A minibinder and its variants against an Rrf2 family regulator

We start with a 68-residue minibinder that lays two helices against a largely helical surface of its target, an Rrf2 family transcriptional regulator from Pseudomonadota. All structures and binding effects here are computed, so experiments might show something different.

The target: MKLSDGVEQAIHSVTLLAGLSPAGLLSAAALAEYHGVSPSYLLKHLQALSAAGILQTLPGPKGGYRLGRAPAEISLLDIVLAVEGAGPAFRCQEIRRRGPNPLPPGCAMLAGPCRINTAMQRAEQAYRAELRSVSIASIIADVSALDDGSIAKRSGSFLQAHERIPIQKA

The starting binder: NEKIRILKKLIRIVLGIMFDAAFRTIRLLRKNPDSKNTKKAVKKLRKILIKGYAIKMKLKKELRKAQQ

Predicted structure:
């Protein structure tokens, strides 16, 4: 089973946004610049993440994106479901009912799901369980433990230069 | 079972400590990346992260054994 490039970019975007100050936002253009992708490509995924409540978006010229909930409450599965959809990766096409010699309705062999479908569903549930067990907070913690400081300096410098702070009224 | 519940709790505690250290590192490097005090603080935070990672990996290994 293959994750799309959109899932990878979504995970990296959420991870970067976790480093924002409490009032901070990043534009879609800034996120696209950091990851070296077109803004239009990334915007689709940012909108999906916002619709799922993973991100919060604020409109306007000083608008942008920030996390919609704490990094510990965002799993990799949450991101995959937002970007790829909640439907199963494998959908049985009921090939047993198709073609020039289909099995008849009510045949006992059609009473349950085929063994290929059952095996693929078990693999998908194991995959989903693993993704559910990994939070964005745990990814940040692991990356930071392995980082010699280069990633933290790169992300920190970028956030300092591009973070938007909404105008605060007294 | 009780052992599995305790191991999961310990892993969450270690992750919380590591995440706090990681977050503080990023904030310090945003404010004053080249200051002498920032470099000292970041070194201390990195020691916490390295120790936390080793503890977390040991706890995860124990959790896998308990779940089999």
């Amino acid at each position: 089973m293959k994750l799309s490039d959109g899932v990878e970019q979504a995970i990296h975007s959420v991870t970067l946004l976790a480093g924002l100050s409490p009032a901070g936002l990043l534009s879609a253009a800034a996120l696209a610049e950091y990851h070296g992708v077109s803004p239009s490509y990334l915007l689709k995924h940012l909108q999906a993440l916002s619709a799922a409540g993973i991100l919060q978006t604020l409109p306007g010229p000083k608008g942008g994106y920030r996390l919609g909930r704490a990094p510990a409450e965002i799993s990799l599965l949450d991101i995959v479901l937002a970007v790829e959809g909640a439907g199963p990766a494998f959908r049985c096409q009921e090939i047993r009912r198709r073609g020039p010699n289909p099995l008849p309705p009510g045949c006992a062999m059609l009473a349950g799901p085929c063994r290929i479908n059952t095996a693929m569903q078990r693999a998908e549930q194991a995959y989903r369980a693993e993704l559910r067990s990994v939070s964005i907070a745990s990814i940040i913690a692991d990356v930071s433990a392995l980082d010699d400081g280069s990633i933290a300096k790169r992300s920190g410098s970028f956030l300092q230069a591009h973070e938007r702070i909404p105008i605060q009224k007294a | 079972n009780e052992k599995i519940r305790i191991l999961k709790k310990l892993i969450r505690i270690v992750l919380g400590i590591m995440f706090d250290a990681a977050f503080r590192t990023i904030r310090l490097l945003r404010k004053n990346p080249d200051s002498k005090n920032t470099k000292k603080a970041v070194k201390k935070l990195r020691k916490i992260l390295i120790k936390g990672y080793a503890i977390k990996m040991k706890l995860k290994k124990e959790l896998r054994k308990a779940q089999q």

On the binder's first helix, L15, M18 and F19 cover the target around A137 to A141, while L29 and R30 meet the stretch from A152 to E163. From the second helix, R46, L49, Y53 and K56 face target residues D142 to D147. Each variant is made from the best design so far, which I call the parent.

We begin with I26Q, on the first helix, where isoleucine only grazes target G19. The predicted call is enhanced binding. Glutamine hydrogen bonds to the G19 backbone and rests against target G156, and binder R30 gains a hydrogen bond to target Q160. An amide probably suits this accessible backbone better than a hydrocarbon does. Q26 is carried forward.

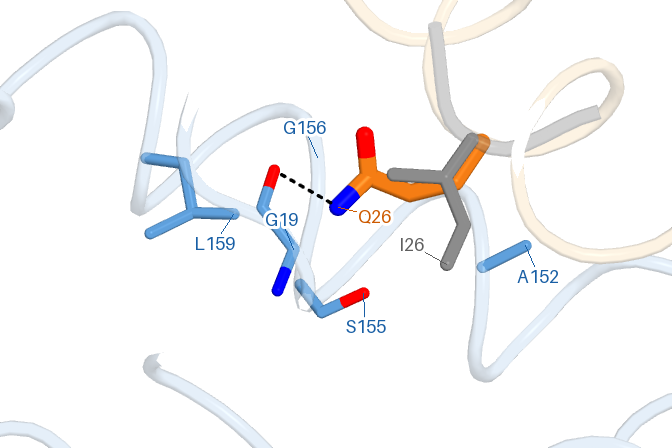
I26Q near target G19 and G156, with the old side chain gray, the new one orange and target residues blue. Dashes in these pictures mark polar contacts in a single prediction; the text goes by what most predictions agree on, which may be fewer bonds.

R30K changes an arginine that lies against target G156 and L159, hydrogen bonds to Q160 and forms a salt bridge with E163. With lysine, the binder is predicted to grip worse. The salt bridge survives but the Q160 hydrogen bond goes, suggesting that charge alone cannot stand in for arginine.

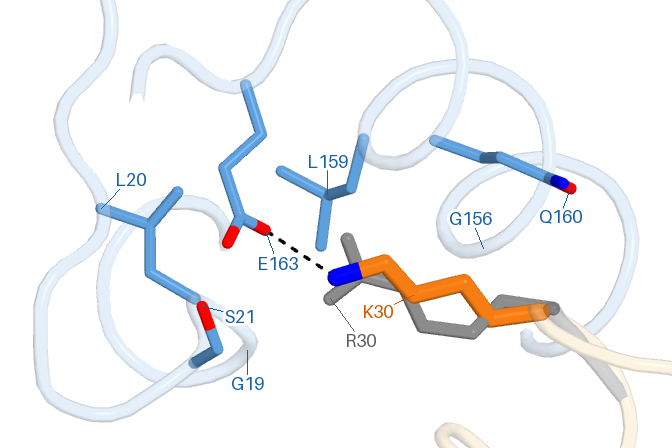
R30K beside target G156, L159, Q160 and E163.

M18V replaces a first-helix methionine resting on target A141. Against the parent, it loses heavily on predicted affinity. No reliable bound arrangement emerges, so we can only suppose that short, branched valine cannot reproduce methionine's fit.

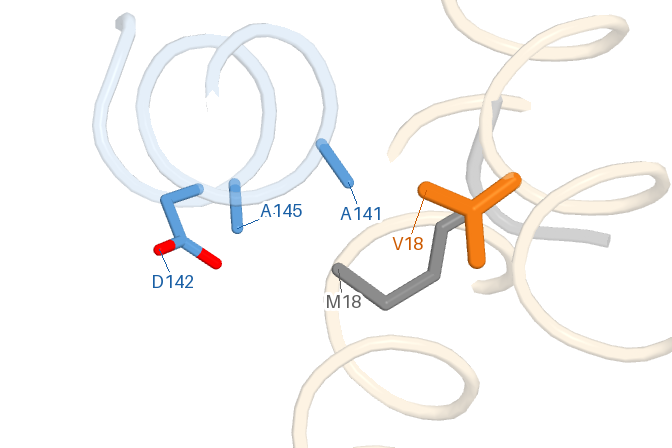
M18V with target A141, D142 and A145.

D34L takes us to the binder's loop, where the parent's aspartate just brushes target K153. The model reports essentially unaltered binding. Leucine finds no lasting contact, which suggests the aspartate contributes little.

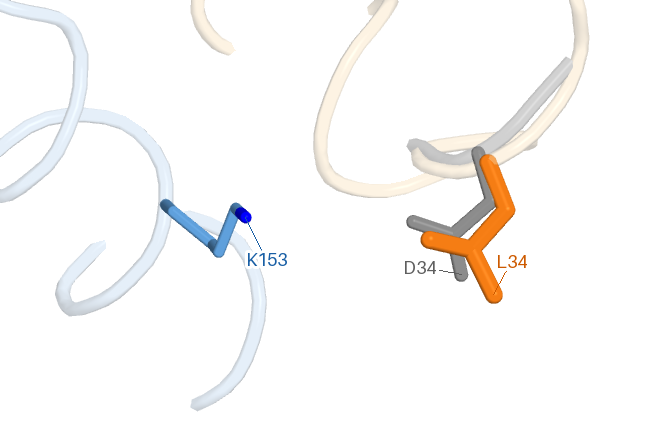
D34L near target K153.

Back on the first helix, F23I replaces a ring that skims target A18, G19 and L20. Affinity is expected to increase. Isoleucine keeps only a faint touch on target A18, so the contacts do not explain the gain. I23 joins Q26 in the parent.

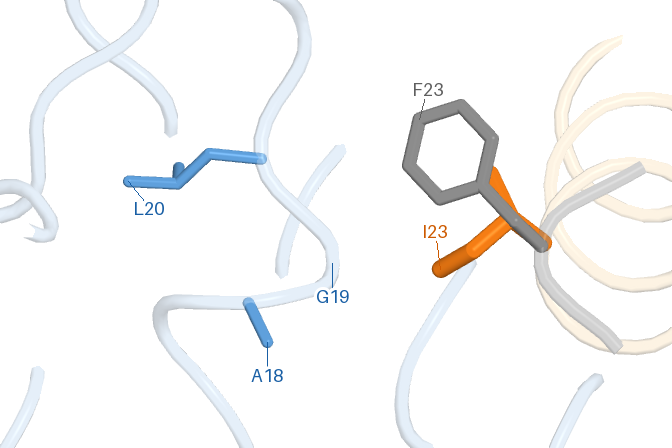
F23I opposite target A18, G19 and L20.

D34E lengthens the loop aspartate at the edge of target K153. The prediction is no real effect on binding. Glutamate does form a salt bridge with that lysine, but water may compete well enough to cancel the benefit. The parent keeps D34.

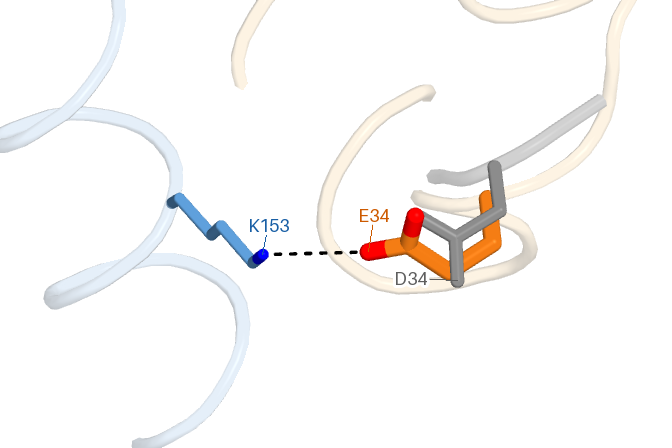
D34E alongside target K153.

R30Y puts a ring in place of the arginine spanning target G156, L159, Q160 and E163. The modelled grip weakens. Tyrosine contacts G156 and Q160, with a backbone hydrogen bond to the latter, but gives up L159 and the salt bridge. It may be just as bulky for less return.

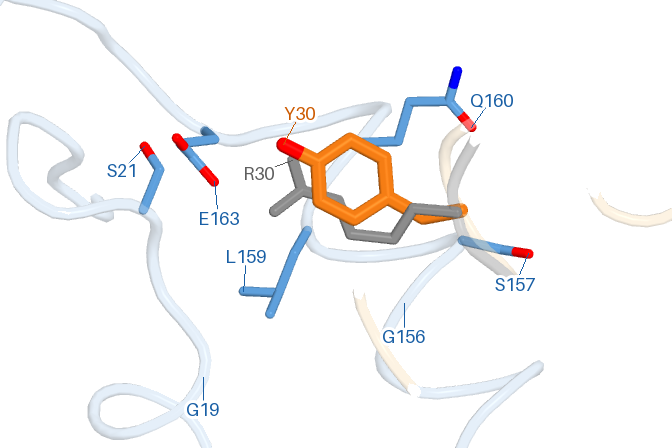
R30Y among target G156, L159, Q160 and E163.

M18R brings a charge to where methionine meets target A141. This variant loses by a wide margin on computed affinity. Yet arginine still touches A141, hydrogen bonds to its backbone and pairs with target D142, while binder R30 loses its bond to target Q160. The new polar contacts perhaps fail to repay the cost of pulling a charge out of water.

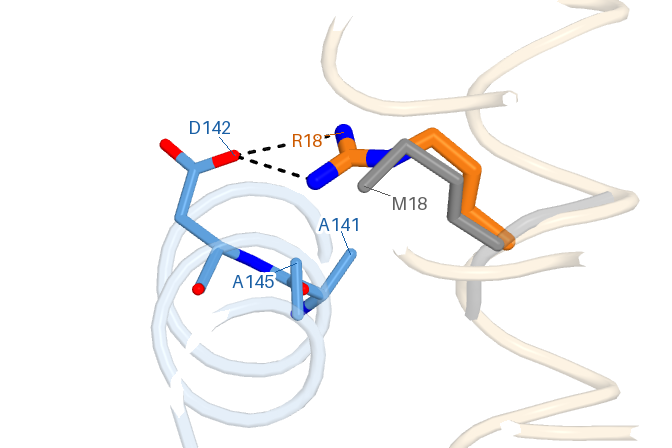
M18R facing target A141 and D142.

M18I offers target A141 a different hydrophobic group in place of that methionine. The model returns severely impaired binding. Isoleucine reaches A141, though the bond from binder R30 to target Q160 again disappears. Taken with valine and arginine, this suggests the site prefers a side chain that is both nonpolar and flexible.

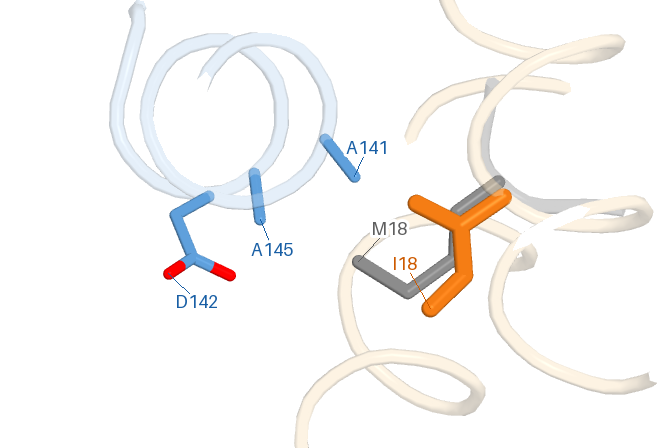
M18I next to target A141, D142 and A145.

Next door, F19Y adds a hydroxyl to the ring nestled among target P71, A137 and I140. Predicted affinity stays about where it is. Tyrosine keeps the same partners, so the ring seems to do the work. F19 stays in the parent.

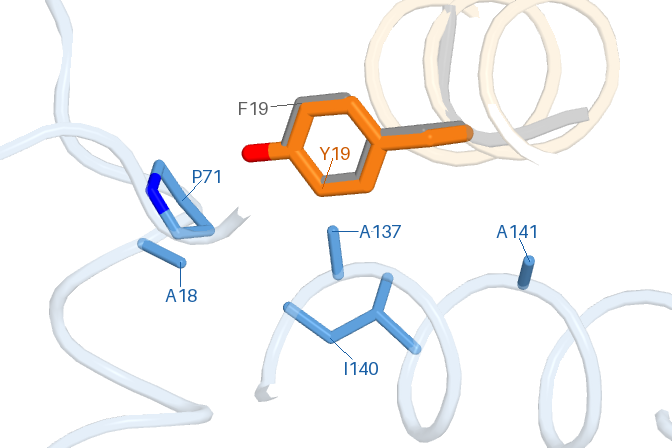
F19Y among target P71, A137 and I140.

A22M enlarges a first-helix alanine in light contact with target I140 and S144. The predicted call is sharply reduced binding. The model cannot place this variant with confidence; plausibly, methionine has no room between the facing helices.

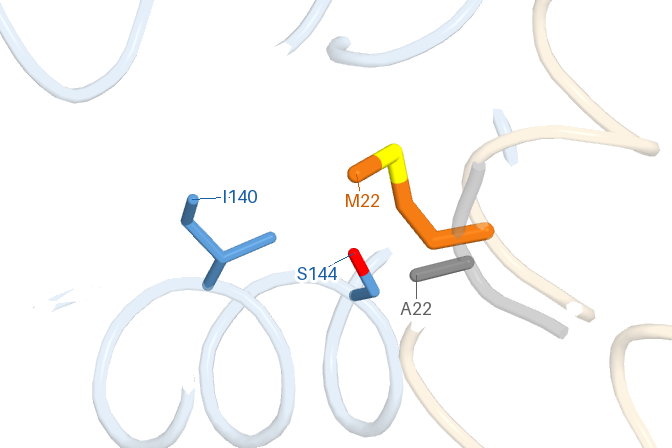
A22M opposite target I140 and S144.

R30N shortens the side chain that reaches across target G156, L159 and Q160 to E163. This binder is predicted to grip about the same. Asparagine loses the salt bridge but touches L159, hydrogen bonds to the backbone of target G19 and has a backbone hydrogen bond with Q160. Meanwhile binder Q26 bonds to the backbone of target A152, and binder R27 meets target P22. Gains and losses may balance, and the parent is unchanged.

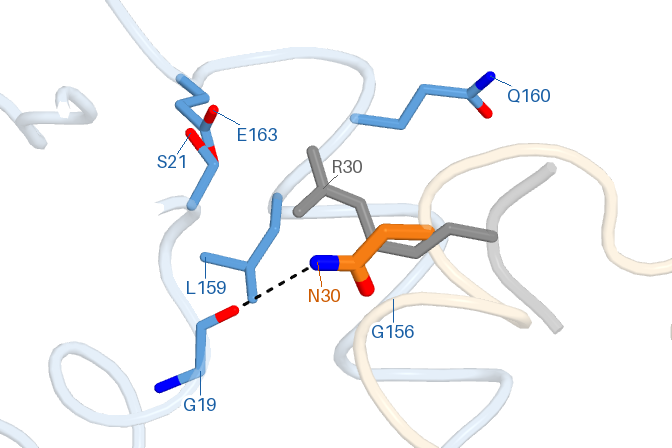
R30N with target G19, L159, Q160 and E163.

A22N puts an amide where alanine lightly meets target I140 and S144. Against the parent, it loses badly on modelled affinity. Asparagine presses on both residues and hydrogen bonds to S144, while binder R30 trades its contacts with target G156 and Q160 for a bond to the G19 backbone. As with methionine, extra volume probably disturbs how the helix sits.

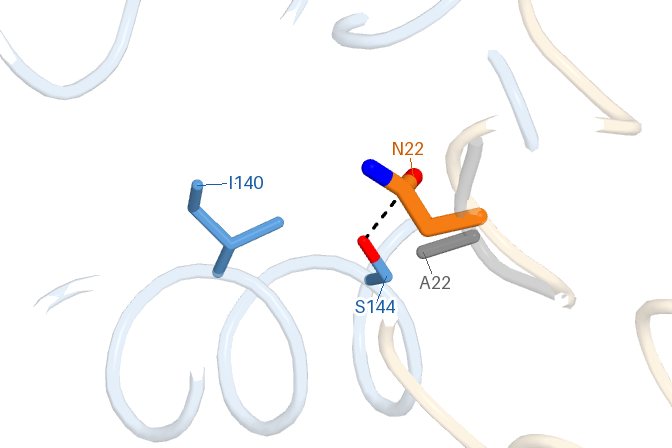
A22N beside target I140 and S144.

On the second helix, R46N replaces an arginine that hydrogen bonds to the backbone of target D147. The model's output is impaired binding. Asparagine only brushes target S144 and D147, and is apparently too short to bond to that loop.

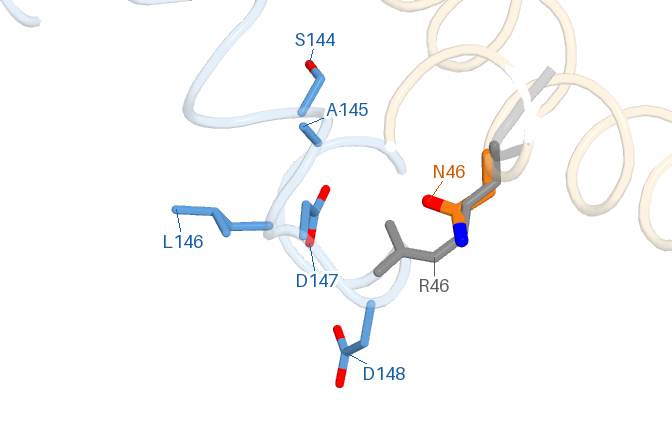
R46N near target S144 and D147.

F19W enlarges the ring held by target P71, A137 and I140. Affinity is expected to fall steeply. There is no trustworthy pose to inspect, but since tyrosine is tolerated, the wider double ring probably exceeds the space available.

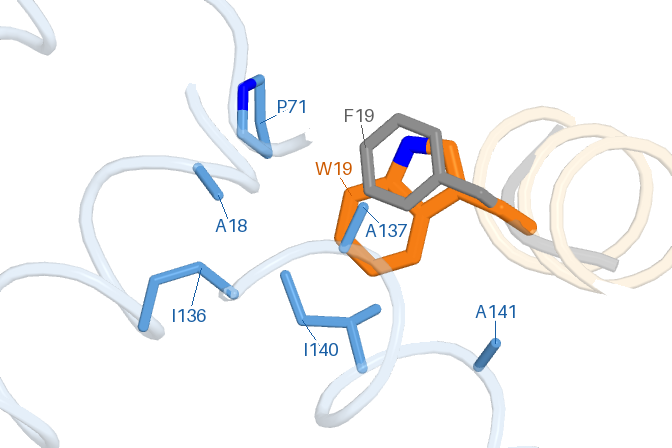
F19W laid onto the earlier design's pose, with target P71, A137 and I140.

R30H sets a small ring where arginine engages target G156, L159, Q160 and E163. The prediction is reduced binding. Histidine lies against G156 and Q160 without the hydrogen bond or salt bridge, so it likely takes up room without enough compensation.

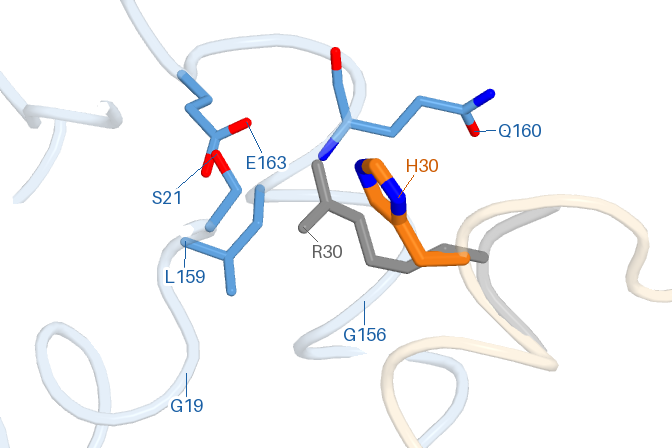
R30H facing target G156, Q160 and E163.

R30F swaps the same arginine, with the same target partners, for a wholly nonpolar ring. The computed grip is worse. Phenylalanine also touches just target G156 and Q160, reinforcing the idea that rigid rings suit this surface poorly.

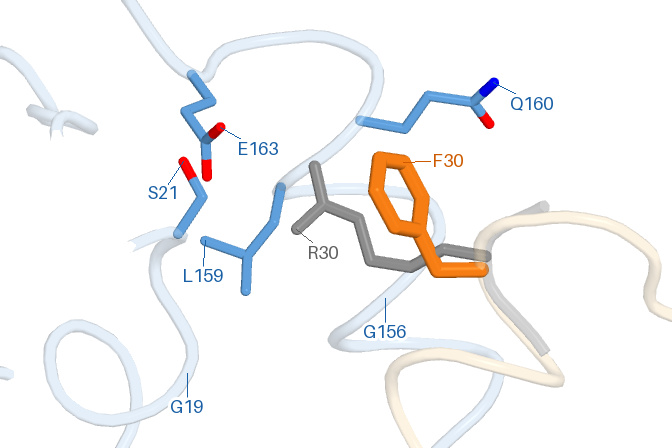
R30F alongside target G156, Q160 and E163.

R30G removes altogether the side chain that contacts target G156, L159, Q160 and E163. Against the parent, this variant wins by a large margin on predicted affinity. Glycine merely grazes target G156, S157 and Q160, but binder L29 now settles against target G149. Shedding bulk may let the helices sit closer, with arginine's polar contacts having only partly paid for its size. G30 is carried forward.

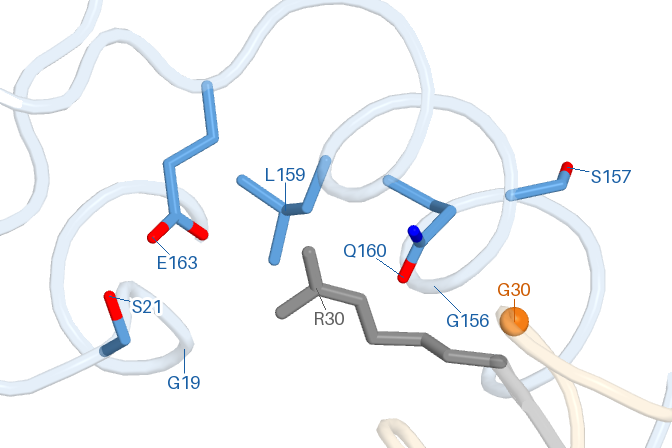
R30G with target G156, S157, Q160 and E163.

R46Y changes the second-helix arginine bonded to the backbone of target D147. The model gives roughly unaltered binding. Tyrosine hydrogen bonds to the backbone of target G149 instead, so a long donor that reaches this loop seems sufficient. The parent keeps R46.

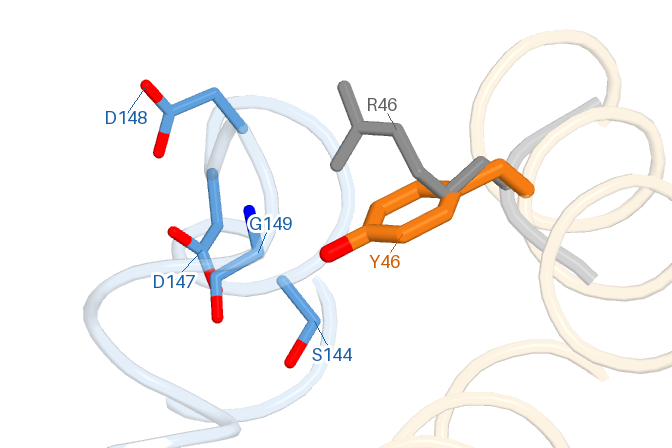
R46Y near target D147, D148 and G149.

The best design of the series is therefore I26Q+F23I+R30G, predicted to bind far better than the start, with a confidently modelled interface.

Its sequence: NEKIRILKKLIRIVLGIMFDAAIRTQRLLGKNPDSKNTKKAVKKLRKILIKGYAIKMKLKKELRKAQQ

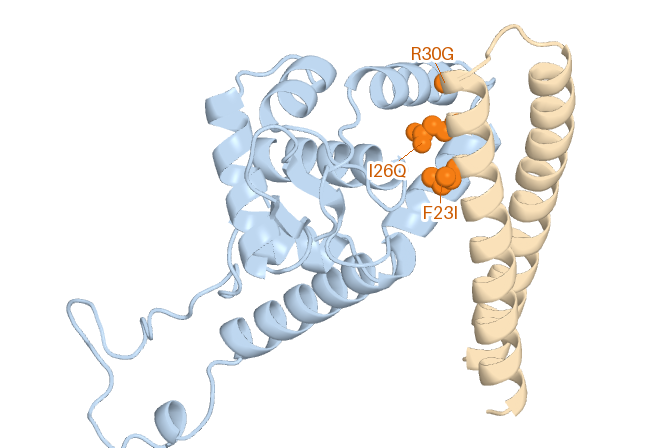
The whole final complex, with the target pale blue, the binder pale orange and the I26Q+F23I+R30G positions as orange spheres.

So what does this target want? The predictions favor a closely fitted hydrophobic patch on the binder's first helix: flexible methionine at 18 against target A141, a single aromatic ring at 19 among target P71, A137 and I140, and little alanine at 22. The largest predicted losses come from branching or charge at 18, tryptophan at 19 and added bulk at 22.

Farther along that helix, they favor isoleucine over phenylalanine at 23, and glutamine at 26, which in the final complex hydrogen bonds to target S155. At binder position 30, opposite target G156, glycine does best, while lysine and aromatic rings are best avoided.

On the second helix, they favor a long hydrogen bond donor at 46, arginine or tyrosine, to reach the target's loop backbone. Binder L49 and Y53 cover target A145, and binder K56 pairs with target D142, though no variant tests them. Loop position 34 appears indifferent to the mutations tried. Across this surface, the predictions favor side chains that fit the available space, and an added hydrogen bond or salt bridge is no guarantee of a gain.